User: I have a nanobody and its target, an ACT domain-containing protein from Thermoprotei. How does the starting design sit?

Target: MGRDLRGGVKPIETFRIDRSPELEAKNIARELCSKKMVSLLIKVSDQSVLDRVIKALIREGVSIFAADNKEDIVILYLTRRDKKGCSELVSSL

Starting nanobody: QVQLVESGGALVQPGGSLRLSCAASGFTGRFSYVRWYRQAPGKEREWVAGMVVIIGSASYEDSVKGRFTISRDDARNTVYLQMNSLKPEDTAVYYCNVNSGGEYWGQGTQVTVSS

Predicted complex (target, then binder):
Amino acid sequence: MGRDLRGGVKPIETFRIDRSPELEAKNIARELCSKKMVSLLIKVSDQSVLDRVIKALIREGVSIFAADNKEDIVILYLTRRDKKGCSELVSSL
Amino acid sequence: QVQLVESGGALVQPGGSLRLSCAASGFTGRFSYVRWYRQAPGKEREWVAGMVVIIGSASYEDSVKGRFTISRDDARNTVYLQMNSLKPEDTAVYYCNVNSGGEYWGQGTQVTVSS
């Protein structure tokens, strides 16, 4: 269970970008096959990094329904309405 | 090269209002995350407000919450900070960051709240 920047308790798992935004977006899309929502914590040292993350999430069918921010930290709250491609996690449609 | 130009700073009395603008020149893209900072004499630069543009989600430092509002005009590549109920403690040079890096700072715009 992660906390938002305001210190509130939430019932969702928080992810981070350890490697590339594109790889993390794929992982998040897979997690959202079984989870209702997750959050993604992004340290923004460059505005283009956030653009890249957002584009990757949209490409994977992940929706952003809320966000929080402080200084160079952005938290995106993510869901997935379209479960196409979630069958067995190793196959896609 | 992208440059940020802050404007709208002025001398105002306590309780007054100001609207700051931050214009980006040399850039035609859209902003993803917009931030305002301020620095008072002898103090560290501090974060004041930020907006995640795609969702329109704004957050504020506790001391300005409820008094300051961040907004944007995408057509003009301009970001605004509406400051209401100004206090002497808000006296500072205000800076924005609205494009490719958090390391770009313009000259800032001076806000002075004094009777």

Expert: Numbering runs sequentially along each chain, not by an antibody scheme. The binder's CDR2 lies along a target strand: I55 meets I64, V52 and S57 meet A67, and G50 and S59 hydrogen-bond to N69. From CDR1, Y33 and R35 reach the target's E71 loop, while S32 faces a helix at L50 and D51. Framework W47 rests against target K70 and E71. All structures and outcomes here are model predictions, untested by experiment.

User: Take that as the template, meaning the best design so far. Binder I55 rests on target I64, while A58 and N99 only graze the target. Give me a call on I55Y/A58L/N99S: keep, cut, or indifferent?

Expert: Cut; predicted binding worsens. Y55 only brushes target I64, F65 and A67, and the other new residues add little. Binder S57 gains a backbone hydrogen bond to target N69, but S59 loses bonds to D68 and N69. The ring may fit this strand less snugly than isoleucine.

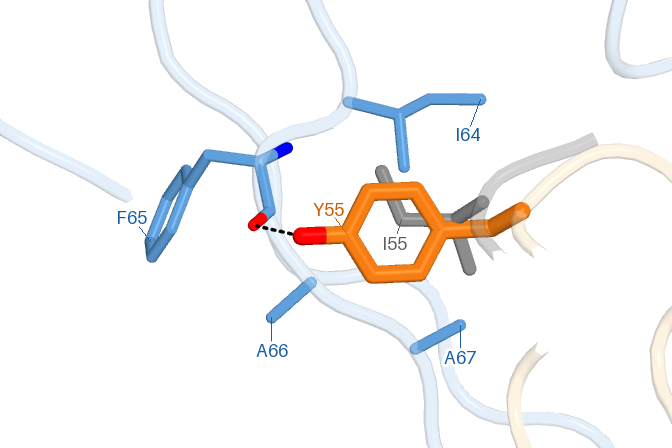
I55Y beside target I64, F65, A66 and A67, with the old side chain gray, the new one orange and target residues blue. Only one of the repeated predictions is pictured each time, with dashes for its possible hydrogen bonds; the text counts only contacts that most of the models share.

User: Binder S32 touches target L50 and hydrogen-bonds to D51, and I55 contacts target I64. I only have budget for variants that improve predicted binding. Does S32A/I55V qualify?

Expert: It doesn't; predicted binding drops sharply, with no reliable placement on the target. Alanine lacks the hydroxyl that suits an aspartate, and valine shortens a hydrophobic contact. Either could matter.

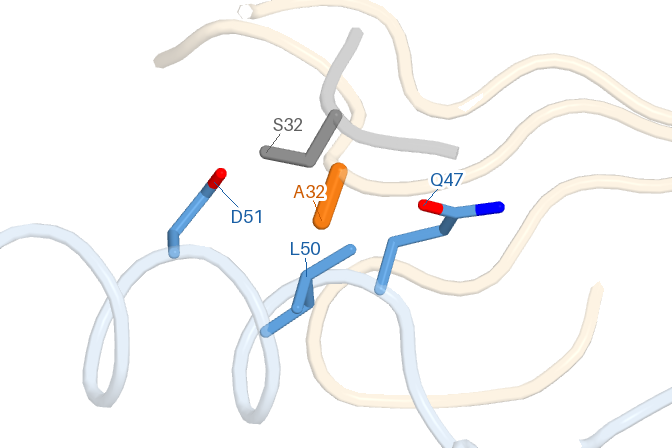
S32A overlaid on the template's pose, near target Q47, L50 and D51.

User: Binder Y33 touches target V44 and V74 and hydrogen-bonds to N69 and the E71 backbone. V52 meets target A67, N69 and V74, and G102 grazes S45. Would Y33F/V52G/G102E bind any differently from the template?

Expert: Yes, far more weakly in the prediction, and its position is uncertain. Phenylalanine keeps the ring without the hydrogen-bonding hydroxyl, while glycine removes a nonpolar side chain, so both plausibly hurt.

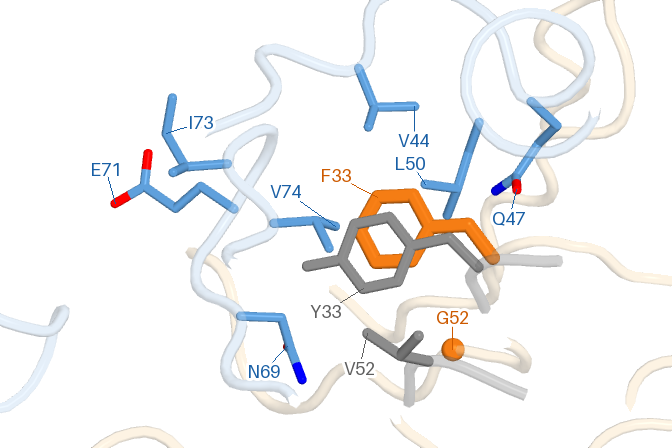
Y33F and V52G overlaid on the template's pose, near target V44, N69, E71 and V74.

User: What's your call on V34A/I55E/S57D? Binder V34 has no steady target contact, I55 leans on target I64, and S57 hydrogen-bonds to the A67 backbone.

Expert: Cut; predicted binding is much worse, and no pose is dependable. Two carboxylates would face a largely nonpolar stretch ending in target D68, probably a poor home for negative charge.

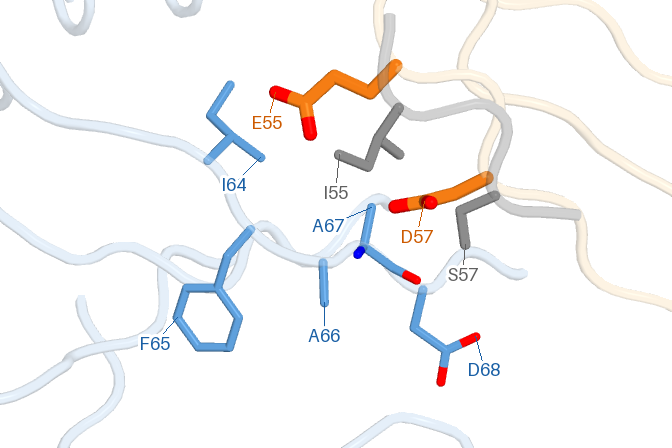
I55E and S57D overlaid on the template's pose, along target I64 to D68.

User: Binder G50 makes a backbone hydrogen bond to target N69, and S100 skims D46 and Q47. Does G50N/S100A earn a place in my budget?

Expert: It doesn't; expected binding falls steeply, without a trustworthy pose. Asparagine has the same backbone groups, so one possibility is that its side chain crowds the close approach glycine allows.

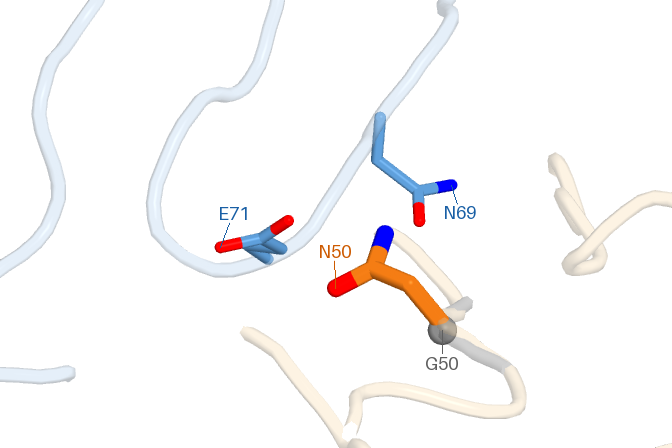
G50N overlaid on the template's pose, beside target N69 and E71.

User: Would S32V/V52I/A58T bind differently? Binder S32 bonds to target D51, V52 sits against A67, N69 and V74, and A58 grazes N69.

Expert: Yes, it is predicted to bind far more weakly, and its contacts are too uncertain to read. Valine cannot replace serine's side-chain hydrogen bond, and isoleucine may overfill the space at 52.

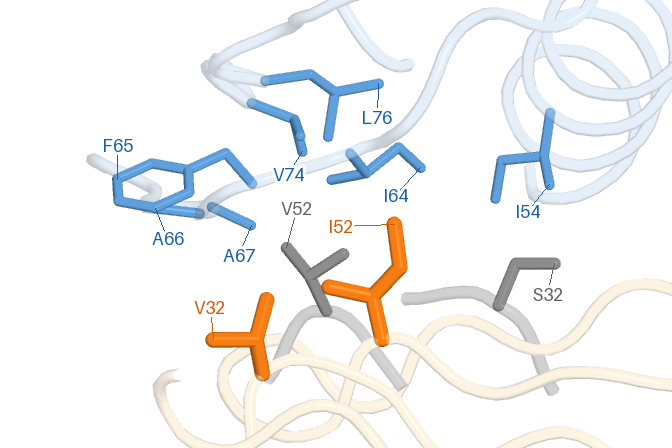
The S32V/V52I mutations, shown with target I54, A67, V74 and L76.

User: Keep, cut, or indifferent on S32I/N99L? Binder S32 contacts target L50 and D51, and N99 lightly touches Q47.

Expert: Cut; computed binding is far worse, with no settled pose. Isoleucine might seem a good partner for target L50, but like alanine and valine it offers D51 no hydroxyl. That shared loss is suggestive, though each came with other mutations.

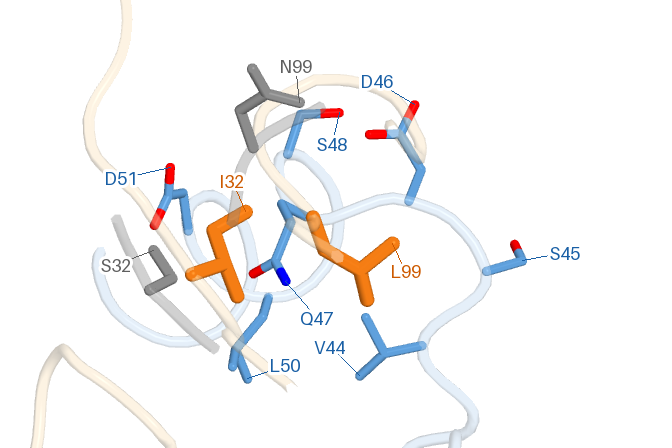
S32I and N99L overlaid on the template's pose, near target Q47, L50 and D51.

User: Binder R35 hydrogen-bonds to the target's E71 backbone, G50 bonds to N69, and the binder's I54 touches the target's own I54. Does R35L/G50S/I54V qualify as an improvement?

Expert: It doesn't; predicted binding goes far down, and the placement is unreliable. Leucine cannot supply arginine's hydrogen bond to that acidic loop, and even serine may be too bulky at 50.

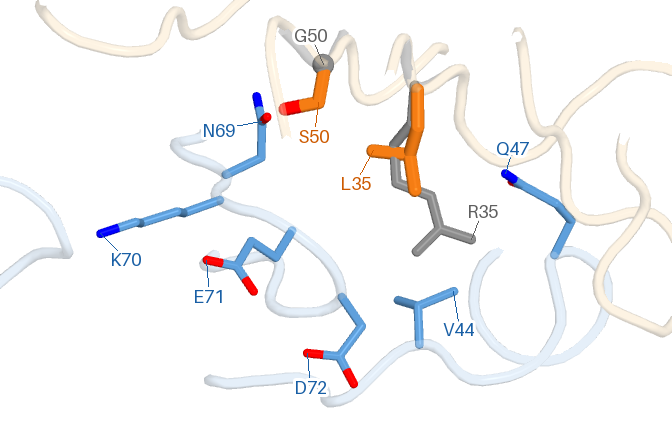
R35L and G50S overlaid on the template's pose, near target N69, K70, E71 and D72.

User: Would Y33V/I54V/S57E differ from the template? Binder Y33 bonds to target N69 and E71, I54 meets the target helix, and S57 bonds to the A67 backbone.

Expert: Yes, modelled binding is much weaker, with no convincing arrangement. Valine has neither tyrosine's reach nor its hydroxyl, and glutamate at 57 would bring negative charge near target D68. Both are plausible costs.

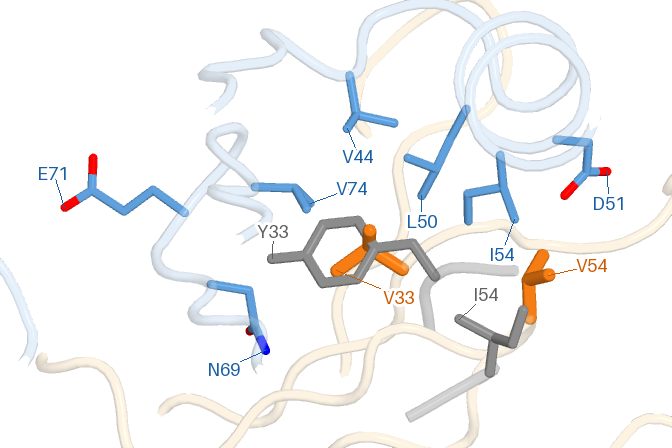
Y33V and I54V, shown with target V44, L50, I54, N69 and V74.

User: Give me a call on Y33R/S100Y. Binder Y33 lies against target V44, N69, E71 and V74, while S100 just reaches D46 and Q47.

Expert: Cut; predicted binding worsens greatly, and the pose is in doubt. Arginine can donate hydrogen bonds, but a flexible, charged side chain is probably a poor substitute for a ring beside two valines.

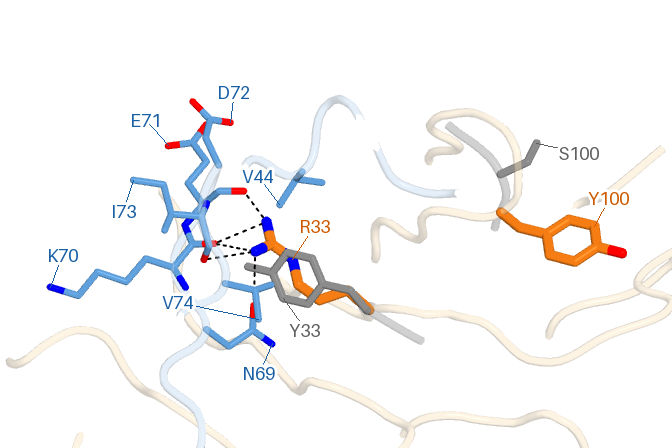
Y33R and S100Y, shown with target V44, N69, E71 and V74.

User: Binder V52 contacts target A67, N69 and V74, while S100 and G102 skim the loop from S45 to Q47. Is V52I/S100I/G102V worth my budget?

Expert: It isn't; expected binding drops heavily, with no credible pose. V52I again appears in a poor mutant, consistent with limited room, but two branched side chains could also disturb CDR3.

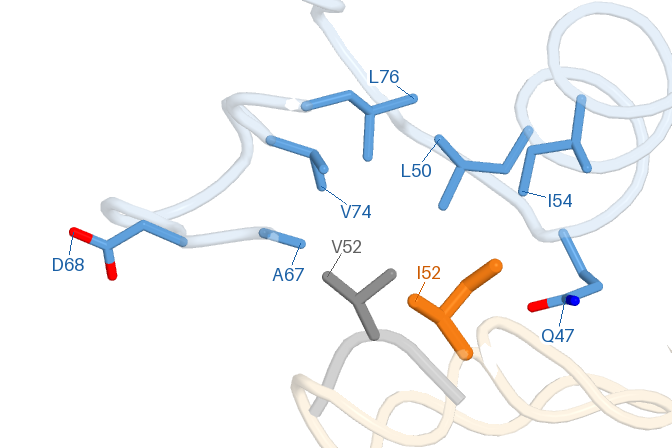
V52I, shown with target L50, I54, A67, V74 and L76.

User: Binder I54 rests on target I54, and binder E103 has no steady contact. Would I54A/E103Q bind any differently?

Expert: Yes, more strongly, by prediction, so it becomes the template. A54 only grazes target I54, and Q103 still has no steady partner. Binder S100 gains contact with target Q47, while V52 loses it with A67. These contacts don't explain the gain, though removing a negative charge may help against an acidic surface.

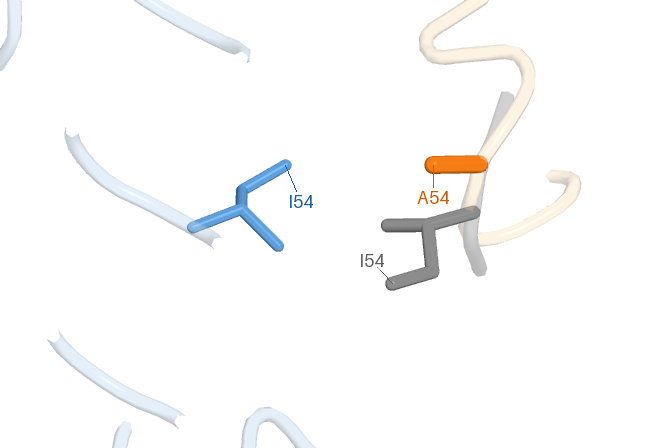
The binder's I54A beside the target's I54.

User: Keep, cut, or indifferent on Y33I/A54V? Binder Y33 bonds to target N69 and E71, and A54 lightly touches target I54.

Expert: Cut; predicted binding worsens. The pose shifts, and I33 touches target L50 and N69 without either hydrogen bond. V54 restores contact with target I54, but binder S32 and N99 lose backbone bonds to Q47. The added nonpolar contact apparently cannot repay the polar losses.

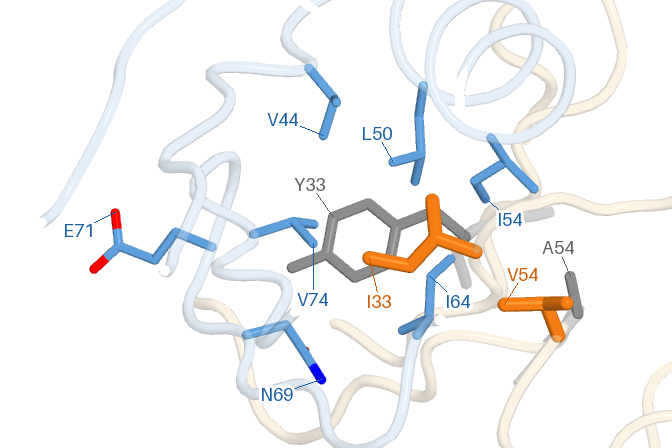
Y33I and A54V, shown with target V44, L50, I54, N69 and E71.

User: In the template, the backbones of binder R30 and G50 bond to target Q47 and N69 respectively, and I55 meets I64. Does R30H/G50Y/I55A make the budget?

Expert: It doesn't; computed binding falls a long way, leaving no dependable pose. Like asparagine and serine, tyrosine may find no room at 50, and alanine at 55 gives up most of a hydrophobic side chain.

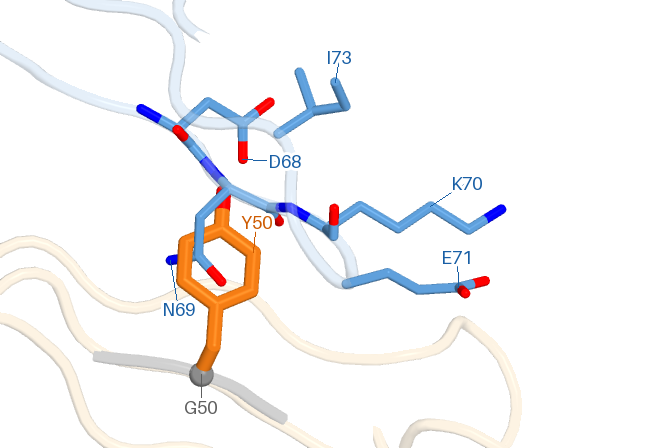
G50Y overlaid on the template's pose, near target D68, N69, K70 and E71.

User: Binder A54 grazes target I54, and S57 bonds to the A67 backbone. Would A54E/S57W change predicted binding?

Expert: Yes, it is predicted to be much weaker. W57 keeps the bond and lies against target A66 and A67. E54 touches target I54 but brings its negative charge close to D51, and binder N99 loses a bond to the S45 backbone. Repulsion is a likely cost, though the tryptophan may contribute.

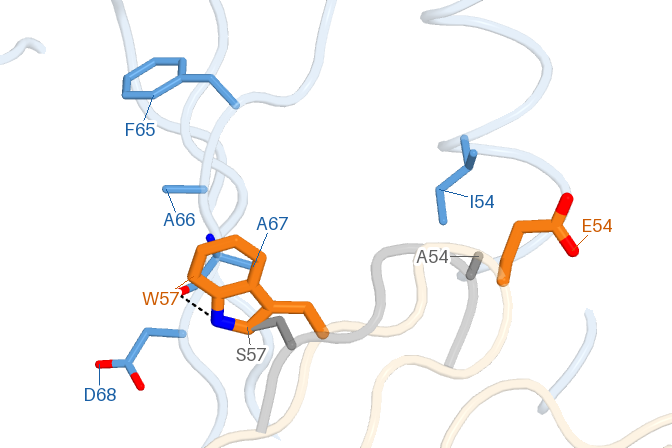
S57W and A54E, shown with target I54, A66, A67 and D68.

User: What's the call on R30A/G56N/G101Y? Binder R30 and G101 make backbone bonds to target Q47 and D46 respectively, and G56 has no steady contact.

Expert: Keep; predicted binding improves, and this becomes the template, with I54A/E103Q retained. The pose shifts: Y101 lies against target S48 and D51, with a backbone hydrogen bond to D51, while A30 and N56 have no steady partners. Binder S32, V52 and I55 gain contact with target L50, A67 and A66 respectively, though bonds to Q47 and S45 are lost. The new ring is a plausible contributor, but no mutant isolates it.

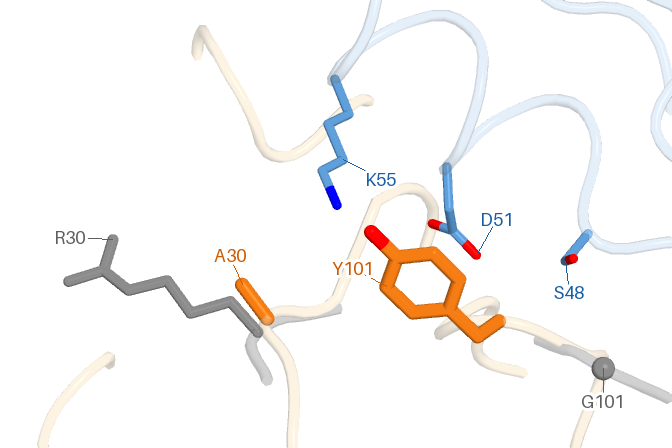
G101Y and R30A, with the old binder overlaid on the new pose, shown with target S48, D51 and K55.

User: Binder Y33 now touches target V44, L50 and V74 and bonds to N69 and E71. I55 covers target I64, A66 and A67, and S59 bonds to D68 and N69. Does Y33L/I55T/S59T qualify for the budget?

Expert: It doesn't; predicted binding goes down. L33 and T55 keep the same packing partners, but L33 loses both hydrogen bonds. T59 bonds only to the target's N69 backbone, and binder Q103 loses packing against S45. Packing alone seems insufficient here.

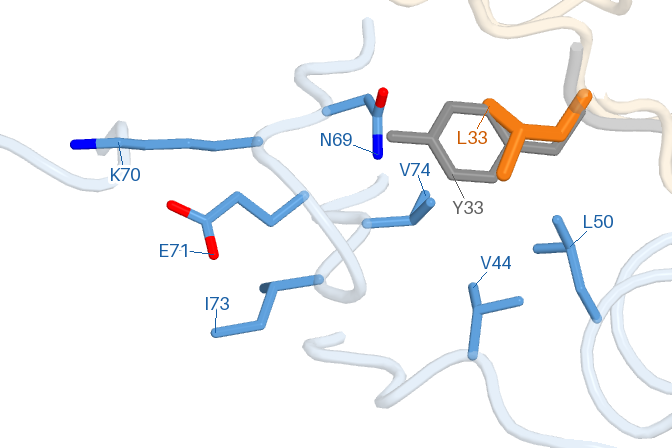
Y33L, shown with target V44, L50, N69, E71 and V74.

User: Would S59R/Y101L/G102P bind differently from the template? Binder S59 bonds to target D68 and N69, Y101 contacts S48 and D51, and G102 brushes D46, S48 and D51.

Expert: Yes, more weakly in the model. R59 forms a salt bridge with target D68 and bonds to the A67 backbone, but gives up the N69 bonds. L101 and P102 have no steady contact, and binder Q103 loses its hold on target S45. Losing those CDR3 contacts probably outweighs any benefit from the salt bridge.

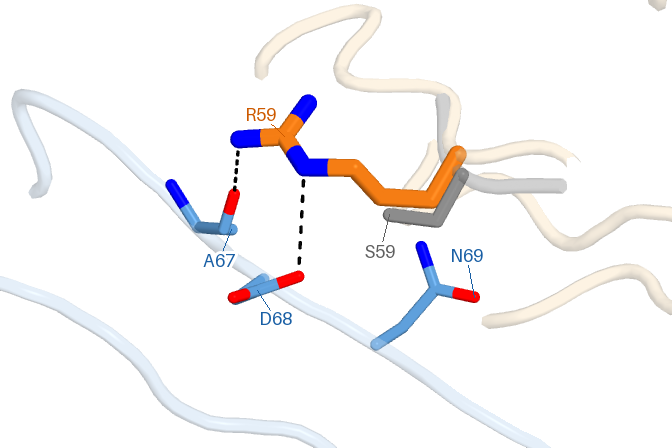
S59R beside target A67, D68 and N69.

User: Which design is best overall?

Expert: The template carrying R30A/I54A/G56N/G101Y/E103Q. It is predicted to bind far better than the start, with a confidently modelled interface.

Final nanobody: QVQLVESGGALVQPGGSLRLSCAASGFTGAFSYVRWYRQAPGKEREWVAGMVVAINSASYEDSVKGRFTISRDDARNTVYLQMNSLKPEDTAVYYCNVNSYGQYWGQGTQVTVSS

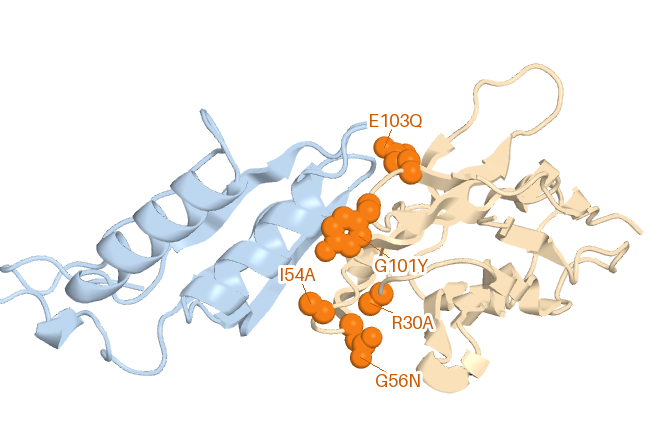
The whole final complex, with the target pale blue, the binder pale orange and side chains that differ from the start as orange spheres.

User: What does this target want from a binder?

Expert: Mutations always came in groups, so individual preferences are inferences. The predictions favor tyrosine at binder 33, combining a ring against target V44, L50 and V74 with hydrogen bonds to N69 and E71. They favor serines at 32, 57 and 59, bonding to target D51, the A67 backbone and D68/N69 respectively. Glycine at 50 allows a close approach, valine at 52 and isoleucine at 55 cover the nonpolar strand surface, and R35 and W47 hold the region around target E71. Alanine suffices at binder 54, while in CDR3 tyrosine at 101 meets target S48 and D51 and glutamine at 103 bonds to the S45 backbone.

The predictions argue against adding a side chain at binder 50, resizing 52, placing acidic residues at 54, 55 or 57, and trading hydrogen-bonding hydroxyls for purely nonpolar contact.